Working Through Binder Mutations Against the Chaperone NapD

Target, chaperone NapD: MNITGVLVRALPARFPEALAALRNIAGVEIHAAEEDGGRIVLTLEDGAGYSVEDSLLKVHLIDCISDAALVYQYSDENLMKEMTA
Starting binder: PSIRELLEEYLEELEEMAEEDPDFEEMAERAREAVEAVLEGGDDDDEATWIVLLDAAVLIAFYRRRKRRRQ

Structure prediction before any mutation:
């Protein structure tokens, strides 16, 4: 299981469009959004028929999204490593 | 809800995580300390505040998904 945190920048003038497009991507969950600054904080997860890698590509293809940065990632493998450190 | 309200809600979630699962105790404590620091001195326009919010959200989401798989 992989959950990846992404900070998205979207054009403020098209912010509702950006949110709607993001909600259509499987495995995306929006946690916070600020229209004035164009910021959206979301998570991507792996699932049946979708993956973080594919979902991230779909995020980048949205016209009104100007930037998407991966900031944090947790997976079953990373969790076990952190617990032993 | 405002970013500060979300951070306060995430603080509560992180505290519950640490009590429920010792495997997450250190991670939850580190995230909580970061959240508390930005609540004390942070600014909603500061990218560091948003990064701290994202870290807490990802950790909580991971915990919830892992817990569901175990149940």
């Amino acid at each position: 299981m992989n959950i990846t945190g992404v900070l998205v920048r979207a054009l403020p003038a098209r912010f509702p469009e950006a949110l709607a497009a993001l909600r259509n991507i499987a495995g995306v969950e929006i946690h916070a959004a600020e229209e004035d600054g164009g910021r959206i904080v979301l998570t991507l997860e792996d699932g049946a028929g979708y993956s973080v890698e594919d979902s991230l590509l779909k995020v980048h293809l949205i016209d009104c999204i100007s930037d998407a940065a991966l900031v944090y990632q947790y997976s079953d493998e990373n969790l076990m490593k952190e617990m032993t450190a | 809800p405002s970013i500060r309200e979300l951070l306060e809600e995430y603080l509560e979630e992180l505290e519950e995580m640490a009590e429920e699962d010792p495997d997450f105790e250190e991670m939850a404590e580190r995230a909580r300390e970061a959240v508390e620091a930005v609540l004390e001195g942070g600014d909603d326009d500061d990218e560091a505040t948003w990064i701290v919010l994202l870290d807490a959200a990802v950790l909580i989401a991971f915990y919830r998904r892992r817990k569901r798989r175990r149940q």

The complexes and the binding outcomes described here are all computer predictions, and none has been measured.

1. Leu54 sits in the binder's third helix, against target residues Gly5, Val6, Leu7, Val41 and Val71. What would you expect from L54T, which puts a smaller, partly polar side chain among these mostly greasy neighbors? Predicted binding is improved, and the mutation is carried forward. Thr54 still meets Gly5, Val6, Val41 and Val71, giving up only Leu7. Nearby, the binder's Trp50 picks up Leu7 and its Glu47 forms a salt bridge with target Arg39. One plausible reading is that a compact side chain is enough here.

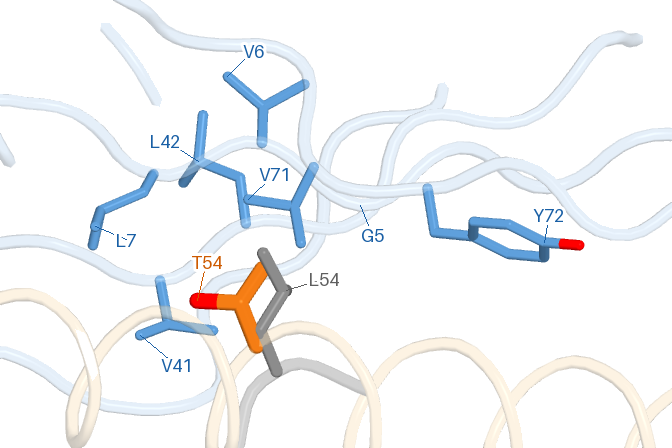
Close-up of L54T, with the old side chain in gray, the new one in orange and target residues Gly5, Val6, Leu7, Val41, Leu42, Val71 and Tyr72 in blue. Throughout, dashed lines are the polar contacts of just the one model drawn; the discussion ignores those that don't recur across predictions.

2. Near the end of the same helix, the binder's Arg66 rests against target Leu79. Does it matter if R66Y trades that long, charged side chain for an aromatic ring? Predicted binding is unchanged, so the parent sequence stays as it was. Tyr66 still lies against Leu79, and the binder's Arg69 now reaches target Met1. Both side chains have enough nonpolar surface to cover a leucine, which may be why the swap is neutral.

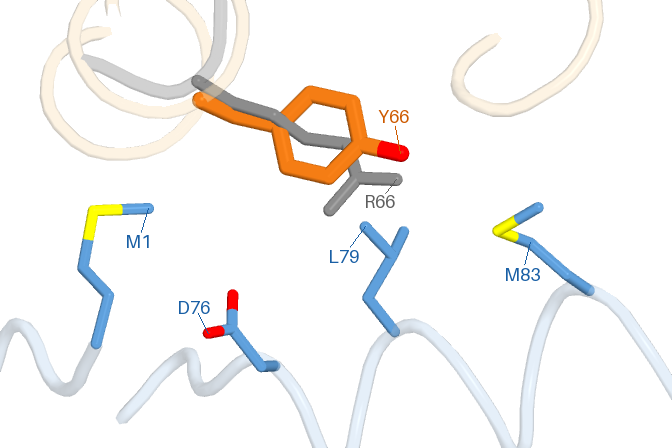
Close-up of R66Y beside target residues Met1, Asp76, Leu79 and Met83.

3. Glu26, in the binder's second helix, has no lasting contact with the target. Could E26R, a full reversal of charge, find a partner? The mutation is predicted to be harmless, but no more than that, and it is not kept. Arg26 only grazes target Glu82. The charges are opposite, yet so slight a contact probably adds little.

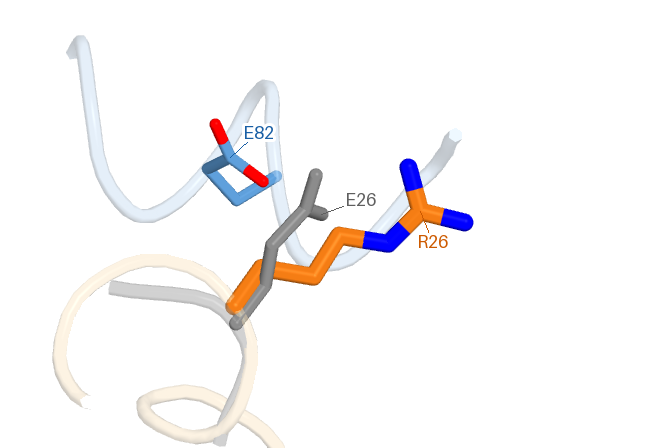
Close-up of E26R beside target residue Glu82.

4. At the start of helix 3, the binder's Glu47 forms salt bridges with target Arg9 and Arg39. If E47D keeps the negative charge but shortens the side chain, do those bridges survive? They do, and the candidate is predicted to bind about as well as the parent sequence, which remains in place. Charge seems to matter more than length at this position.

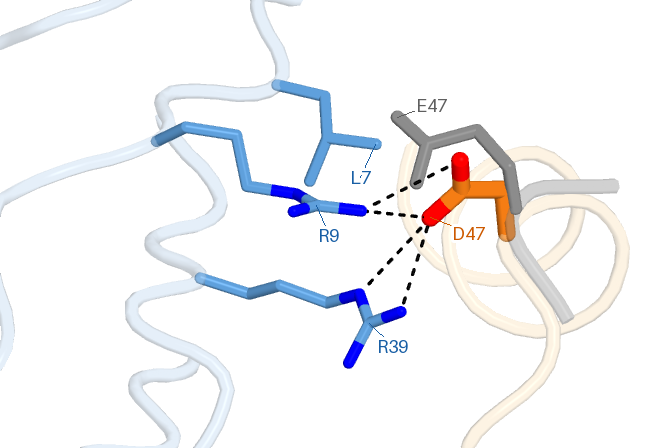
Close-up of E47D beside target residues Leu7, Arg9 and Arg39.

5. In helix 1, the binder's Leu6 makes only light contact with target Ala32. What does L6I do, given that it merely rearranges a greasy side chain of the same size? There is no real change in predicted binding, and the mutation is set aside. Ile6 does settle more firmly against Ala32, as does the binder's Leu53. Such similar side chains would be expected to behave alike.

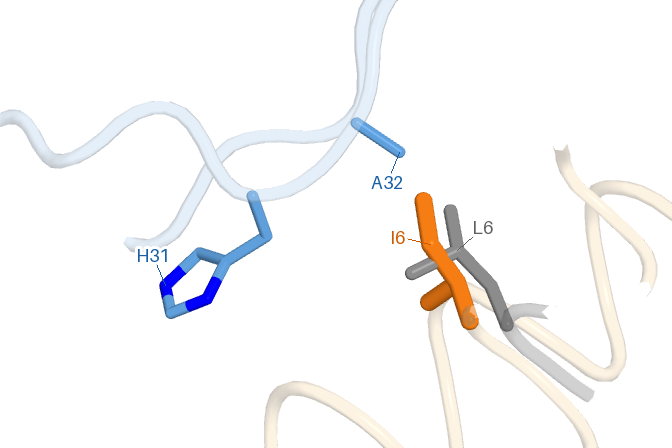
Close-up of L6I beside target residues His31 and Ala32.

6. Trp50, in helix 3, covers target Leu7, Glu34, Arg39 and Val41. How much rests on that large ring system? W50A cuts it back to a single methyl group. The mutation is predicted to diminish binding, so the parent sequence is retained. Ala50 touches only Leu7 and Arg39, and the salt bridge between the binder's Glu47 and Arg39 disappears, although the binder's Ile3 gains contact with Glu34. Lost contact area is the likely cause.

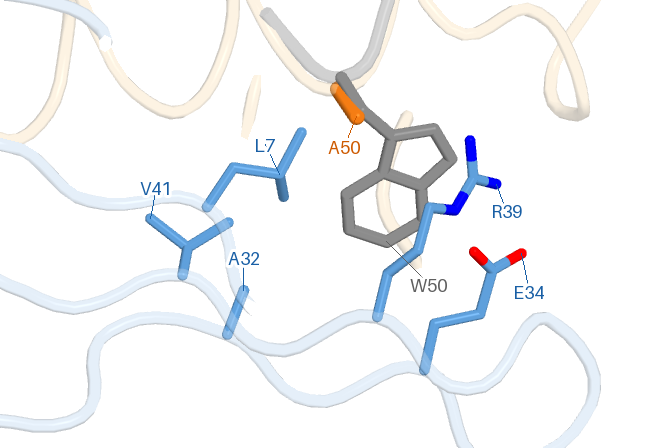
Close-up of W50A beside target residues Leu7, Ala32, Glu34, Arg39 and Val41.

7. Now take four mutations at once: D46L, E47D, V58A and R66Y. Asp46, in the loop before helix 3, has no steady target contact. Glu47 bridges target Arg9 and Arg39, Val58 lies against Ile3, Thr4, Gly5, Thr43 and Tyr74, and Arg66 rests on Leu79. What should the sum be? Predicted binding is improved, and all four are carried forward. Asp47 keeps both salt bridges and Tyr66 keeps Leu79, while Ala58 retains only Tyr74 and Leu46 still has no steady contact. E47D and R66Y were each neutral alone, but nothing here separates the effects of D46L, V58A and the combination. The contacts, fewer at position 58, do not explain the gain.

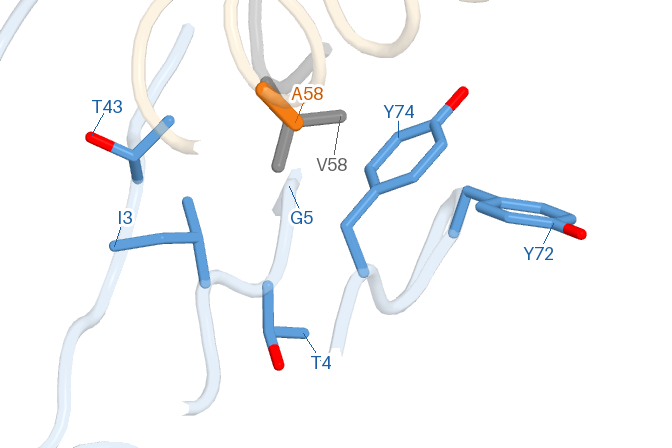
Close-up of V58A beside target residues Ile3, Thr4, Gly5, Thr43, Tyr72 and Tyr74.

8. The binder's Leu53, in helix 3, lightly touches target Ala32 and Val41. Would a polar side chain of similar size, introduced by L53N, serve as well? The change is predicted to destabilize the complex, and it is dropped. Asn53 has the same light contacts, but Asp47 loses its bridge to target Arg9, and the hydrogen bond from Asp45's backbone to target Arg39 is gone. A polar amide is probably a poor match for greasy surroundings.

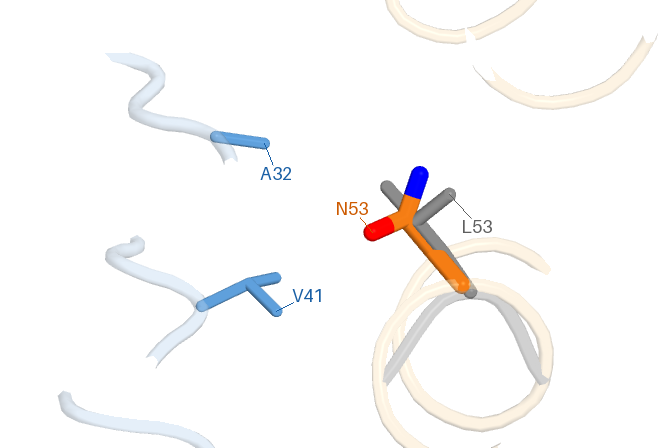
Close-up of L53N beside target residues Ala32 and Val41.

9. Consider E26K, R30M, L59K and R65K together. In the parent sequence, Glu26 lies near target Glu82, a like charge, and Arg30 has no steady contact. Leu59 packs against target Tyr74, and Arg65 touches Met1 and bridges Glu45. Does the added positive charge pay off? Predicted binding is reduced by a large margin, and none of the four is kept. Lys26 and Met30 find no steady contact, and Lys59 swaps Tyr74 for a faint touch on Tyr72. Lys65 keeps Met1 but exchanges its salt bridge for a hydrogen bond to the backbone of target Asp46. Losing the contacts of Leu59 and Arg65 may contribute, though the mutations cannot be told apart.

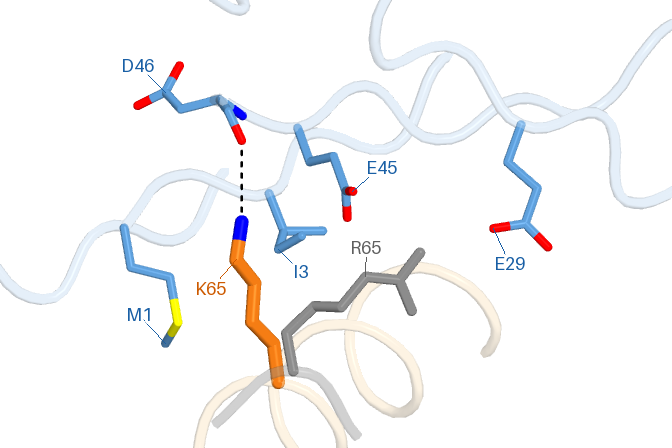
Close-up of R65K beside target residues Met1, Ile3, Glu29, Glu45 and Asp46.

10. Back to Leu53, still lightly touching target Ala32 and Val41. What if L53R places a long, positively charged side chain there? The candidate is predicted to be much weaker, and the parent sequence stands. Arg53 makes the same faint contacts, so the contact list alone does not account for the drop. A charge beside nonpolar neighbors, with no acidic partner, is a reasonable suspect.

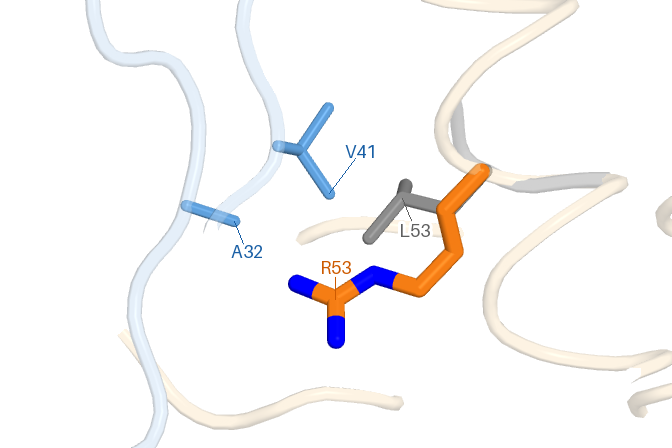
Close-up of L53R beside target residues Ala32 and Val41.

11. Here F24W, W50A, F62Y and R69Y arrive together. Phe24 lies on target Leu79, and Trp50 covers Leu7, Glu34, Arg39 and Val41. Phe62 meets Met1, Ile3, Tyr74 and Ser75, while Arg69 touches Met1 and bridges Asp76. Can new aromatic rings make up for the tryptophan? The set is predicted to be harmful and goes no further. Trp24 adds Met83, and Tyr62 adds Leu79 and hydrogen bonds to Asp76. Against that, Ala50 keeps only Leu7 and Tyr69 has no steady contact. The loss of Trp50 fits the earlier result, but the other changes may share the blame.

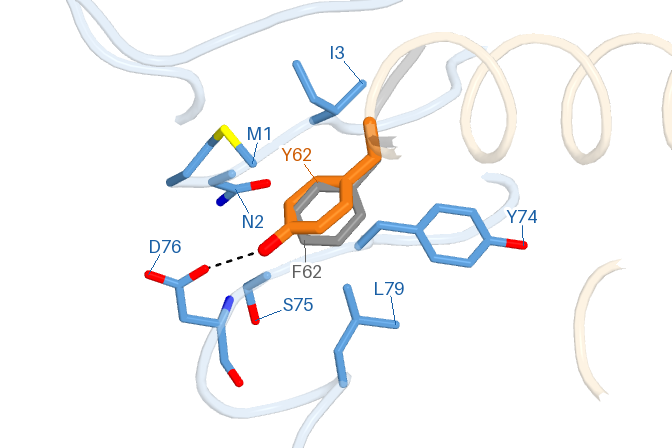
Close-up of F62Y beside target residues Met1, Asn2, Ile3, Tyr74, Ser75, Asp76 and Leu79.

12. E26R returns, this time in the updated parent sequence, where Glu26 sits close to target Glu82. Will it again make no difference? This time the mutation is predicted to boost binding, and it is carried forward. Arg26 forms a salt bridge with Glu82, hydrogen-bonds to that residue's backbone and lies against Ala85. Replacing a like charge with an opposite one that truly engages Glu82 is the likely reason.

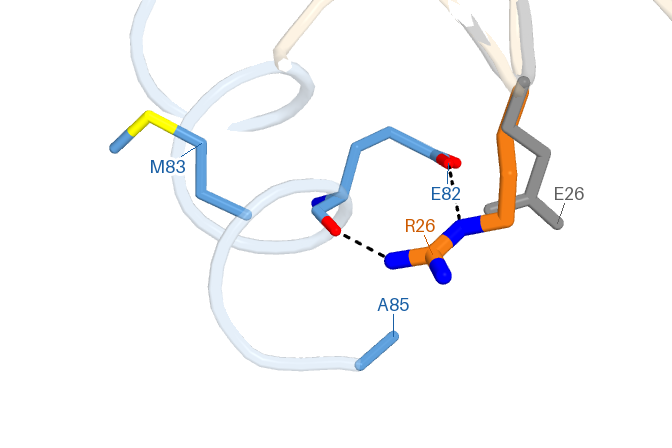
Close-up of E26R beside target residues Glu82, Met83 and Ala85.

13. The binder's Ile51, in helix 3, only skims target Leu7 and Val71. Is its greasy character needed, or will the smaller, more polar threonine of I51T do? Predicted binding holds steady, and the parent sequence is kept. Thr51 rests more firmly on Val71 and the binder's Thr54 gains Leu7, but Asp45's backbone hydrogen bond to target Arg39 is lost. These gains and losses may simply offset each other.

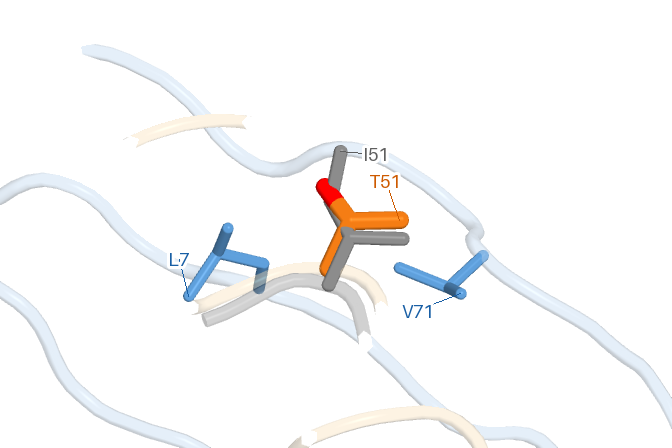
Close-up of I51T beside target residues Leu7 and Val71.

14. Try W50D, T54Y, F62I and R69Y as a group. Trp50 covers target Leu7, Glu34, Arg39 and Val41, and Thr54 meets Gly5, Val6, Val41 and Val71. Phe62 touches Met1, Ile3, Tyr74, Ser75 and Leu79, and Arg69 contacts Met1 and bridges Asp76. How does the interface take four such changes? It is predicted to be severely weakened, and all four are rejected. The model cannot place this candidate reliably on the target, so there are no new contacts to interpret. Changing so many contact residues at once plausibly undermines the interface, but no one mutation can be singled out.

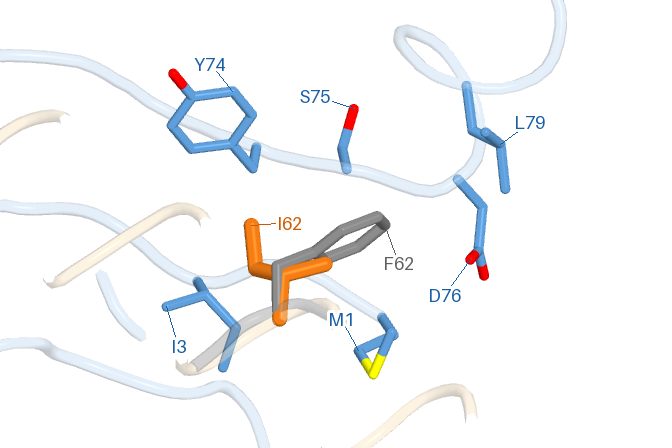
Close-up of F62I, laid onto the earlier design's pose, beside target residues Met1, Ile3, Tyr74, Ser75, Asp76 and Leu79.

15. In the loop, the binder's Leu46 has only slight contact with target Arg39. Does L46Q, which makes the side chain polar, matter? Predicted binding is unchanged, and the mutation is not adopted. Gln46 touches Arg39 just as lightly, while the binder's Ile51 gains Val71. A side chain with so little contact probably has little influence.

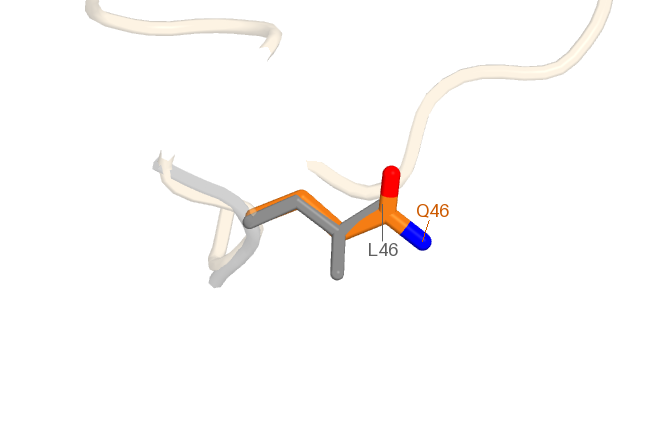
Close-up of L46Q, where no target residue is close enough to be drawn.

16. What if the same Leu46, still barely in reach of target Arg39, is trimmed but kept greasy by L46V? This too is predicted to be harmless, and the parent sequence continues. Val46 has the same faint contact, though Asp45's backbone hydrogen bond to Arg39 is lost. The position again appears tolerant.

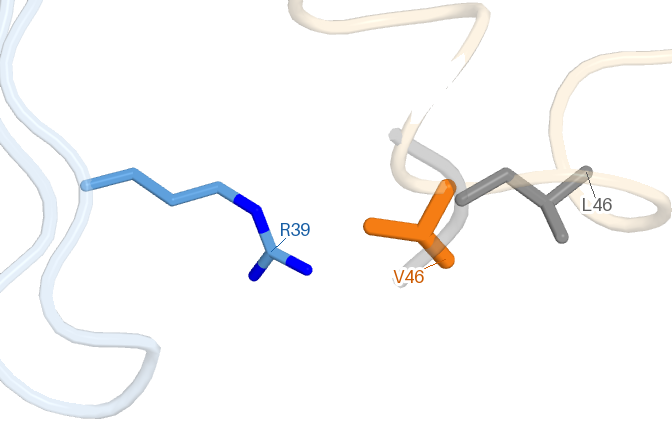
Close-up of L46V beside target residue Arg39.

17. Next come L46F, W50F, L53M and F62Y. Leu46 grazes target Arg39, Trp50 covers Leu7, Glu34, Arg39 and Val41, Leu53 lightly touches Ala32 and Val41, and Phe62 meets Met1, Ile3, Tyr74, Ser75 and Leu79. With every replacement aromatic or greasy, is the interface preserved? Predicted binding is reduced, and the group is discarded. Phe46 and Met53 make firmer contacts, Phe50 keeps all of Trp50's, and Tyr62 adds a hydrogen bond to Asp76. Elsewhere, Asp45's backbone bond to Arg39 and Asp55's contact with Tyr74 vanish. The contacts do not settle which change is responsible.

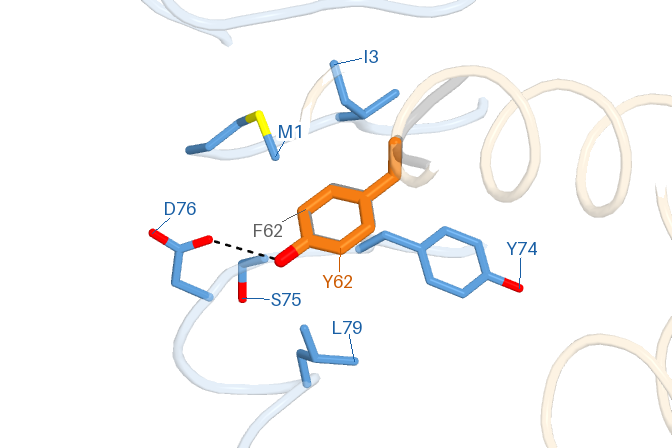
Close-up of F62Y beside target residues Met1, Ile3, Tyr74, Ser75, Asp76 and Leu79.

18. Finally, weigh E29Q, R30E, I51S and F62Y. Glu29 has no steady contact, Arg30 bridges target Glu82, Ile51 skims Leu7 and Val71, and Phe62 meets Met1, Ile3, Tyr74, Ser75 and Leu79. Which way does the balance tip? The combination is predicted to diminish binding, so the parent sequence remains. Tyr62 gains hydrogen bonds to Asp76 and Ser75's backbone, but Glu30 loses the salt bridge, and Asp47 loses its bridge to Arg9. Placing a negative charge near Glu82 may hurt, though the grouping leaves that unproven.

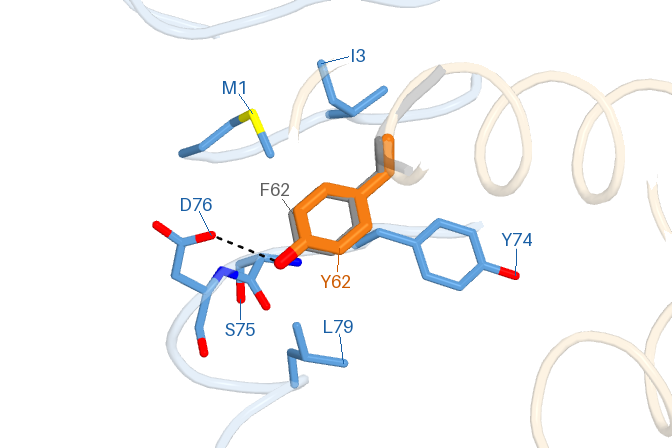
Close-up of F62Y beside target residues Met1, Ile3, Tyr74, Ser75, Asp76 and Leu79.

The best candidate overall is the one reached with E26R in the twelfth trial. It also carries L54T, D46L, E47D, V58A and R66Y, and is predicted to bind far better than the starting design.

Final binder: PSIRELLEEYLEELEEMAEEDPDFERMAERAREAVEAVLEGGDDDLDATWIVLTDAAALIAFYRRYKRRRQ

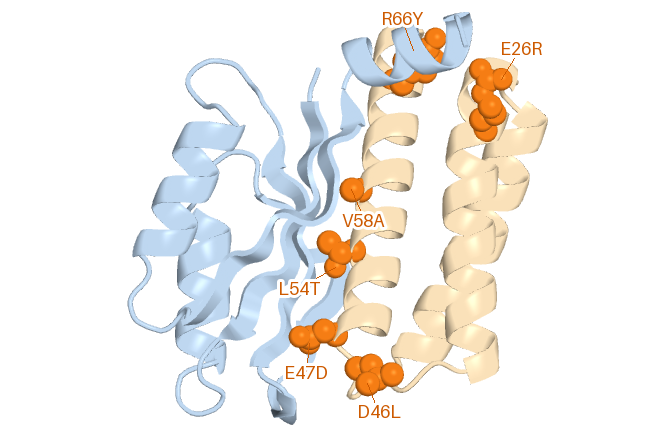
The whole final complex, with the target in pale blue, the binder in pale orange and the side chains that differ from the start as orange spheres.

What does this target want from a binder? The predictions favor a third helix that carries most of the interface. At position 50 they favor tryptophan over target Leu7, Glu34, Arg39 and Val41: alanine alone is worse, and every group that replaces it loses. Position 53 calls for a greasy side chain, since asparagine is worse and arginine much worse. Position 54 does well with a small threonine against Gly5, Val6, Val41 and Val71.

Phe62 faces Met1, Ile3, Tyr74, Ser75 and Leu79. Every group that alters it loses, even when tyrosine adds hydrogen bonds, but it is never tested alone. The same caution applies to Leu59, Arg65 and Arg69, whose contacts are worth keeping until each is tested singly.

Charge should complement the target. An acidic residue at position 47 suits Arg9 and Arg39, and either length works. Arginine at 26 is favored when it engages Glu82, and Arg30 bridges the same residue in the final design. Acidic side chains near Glu82 are best avoided.

Other positions look forgiving. Position 46 accepts leucine, glutamine or valine, position 51 accepts threonine, position 6 accepts isoleucine, and position 66 accepts arginine or tyrosine. Alanine at 58 belongs to a successful group, but its own contribution is unknown.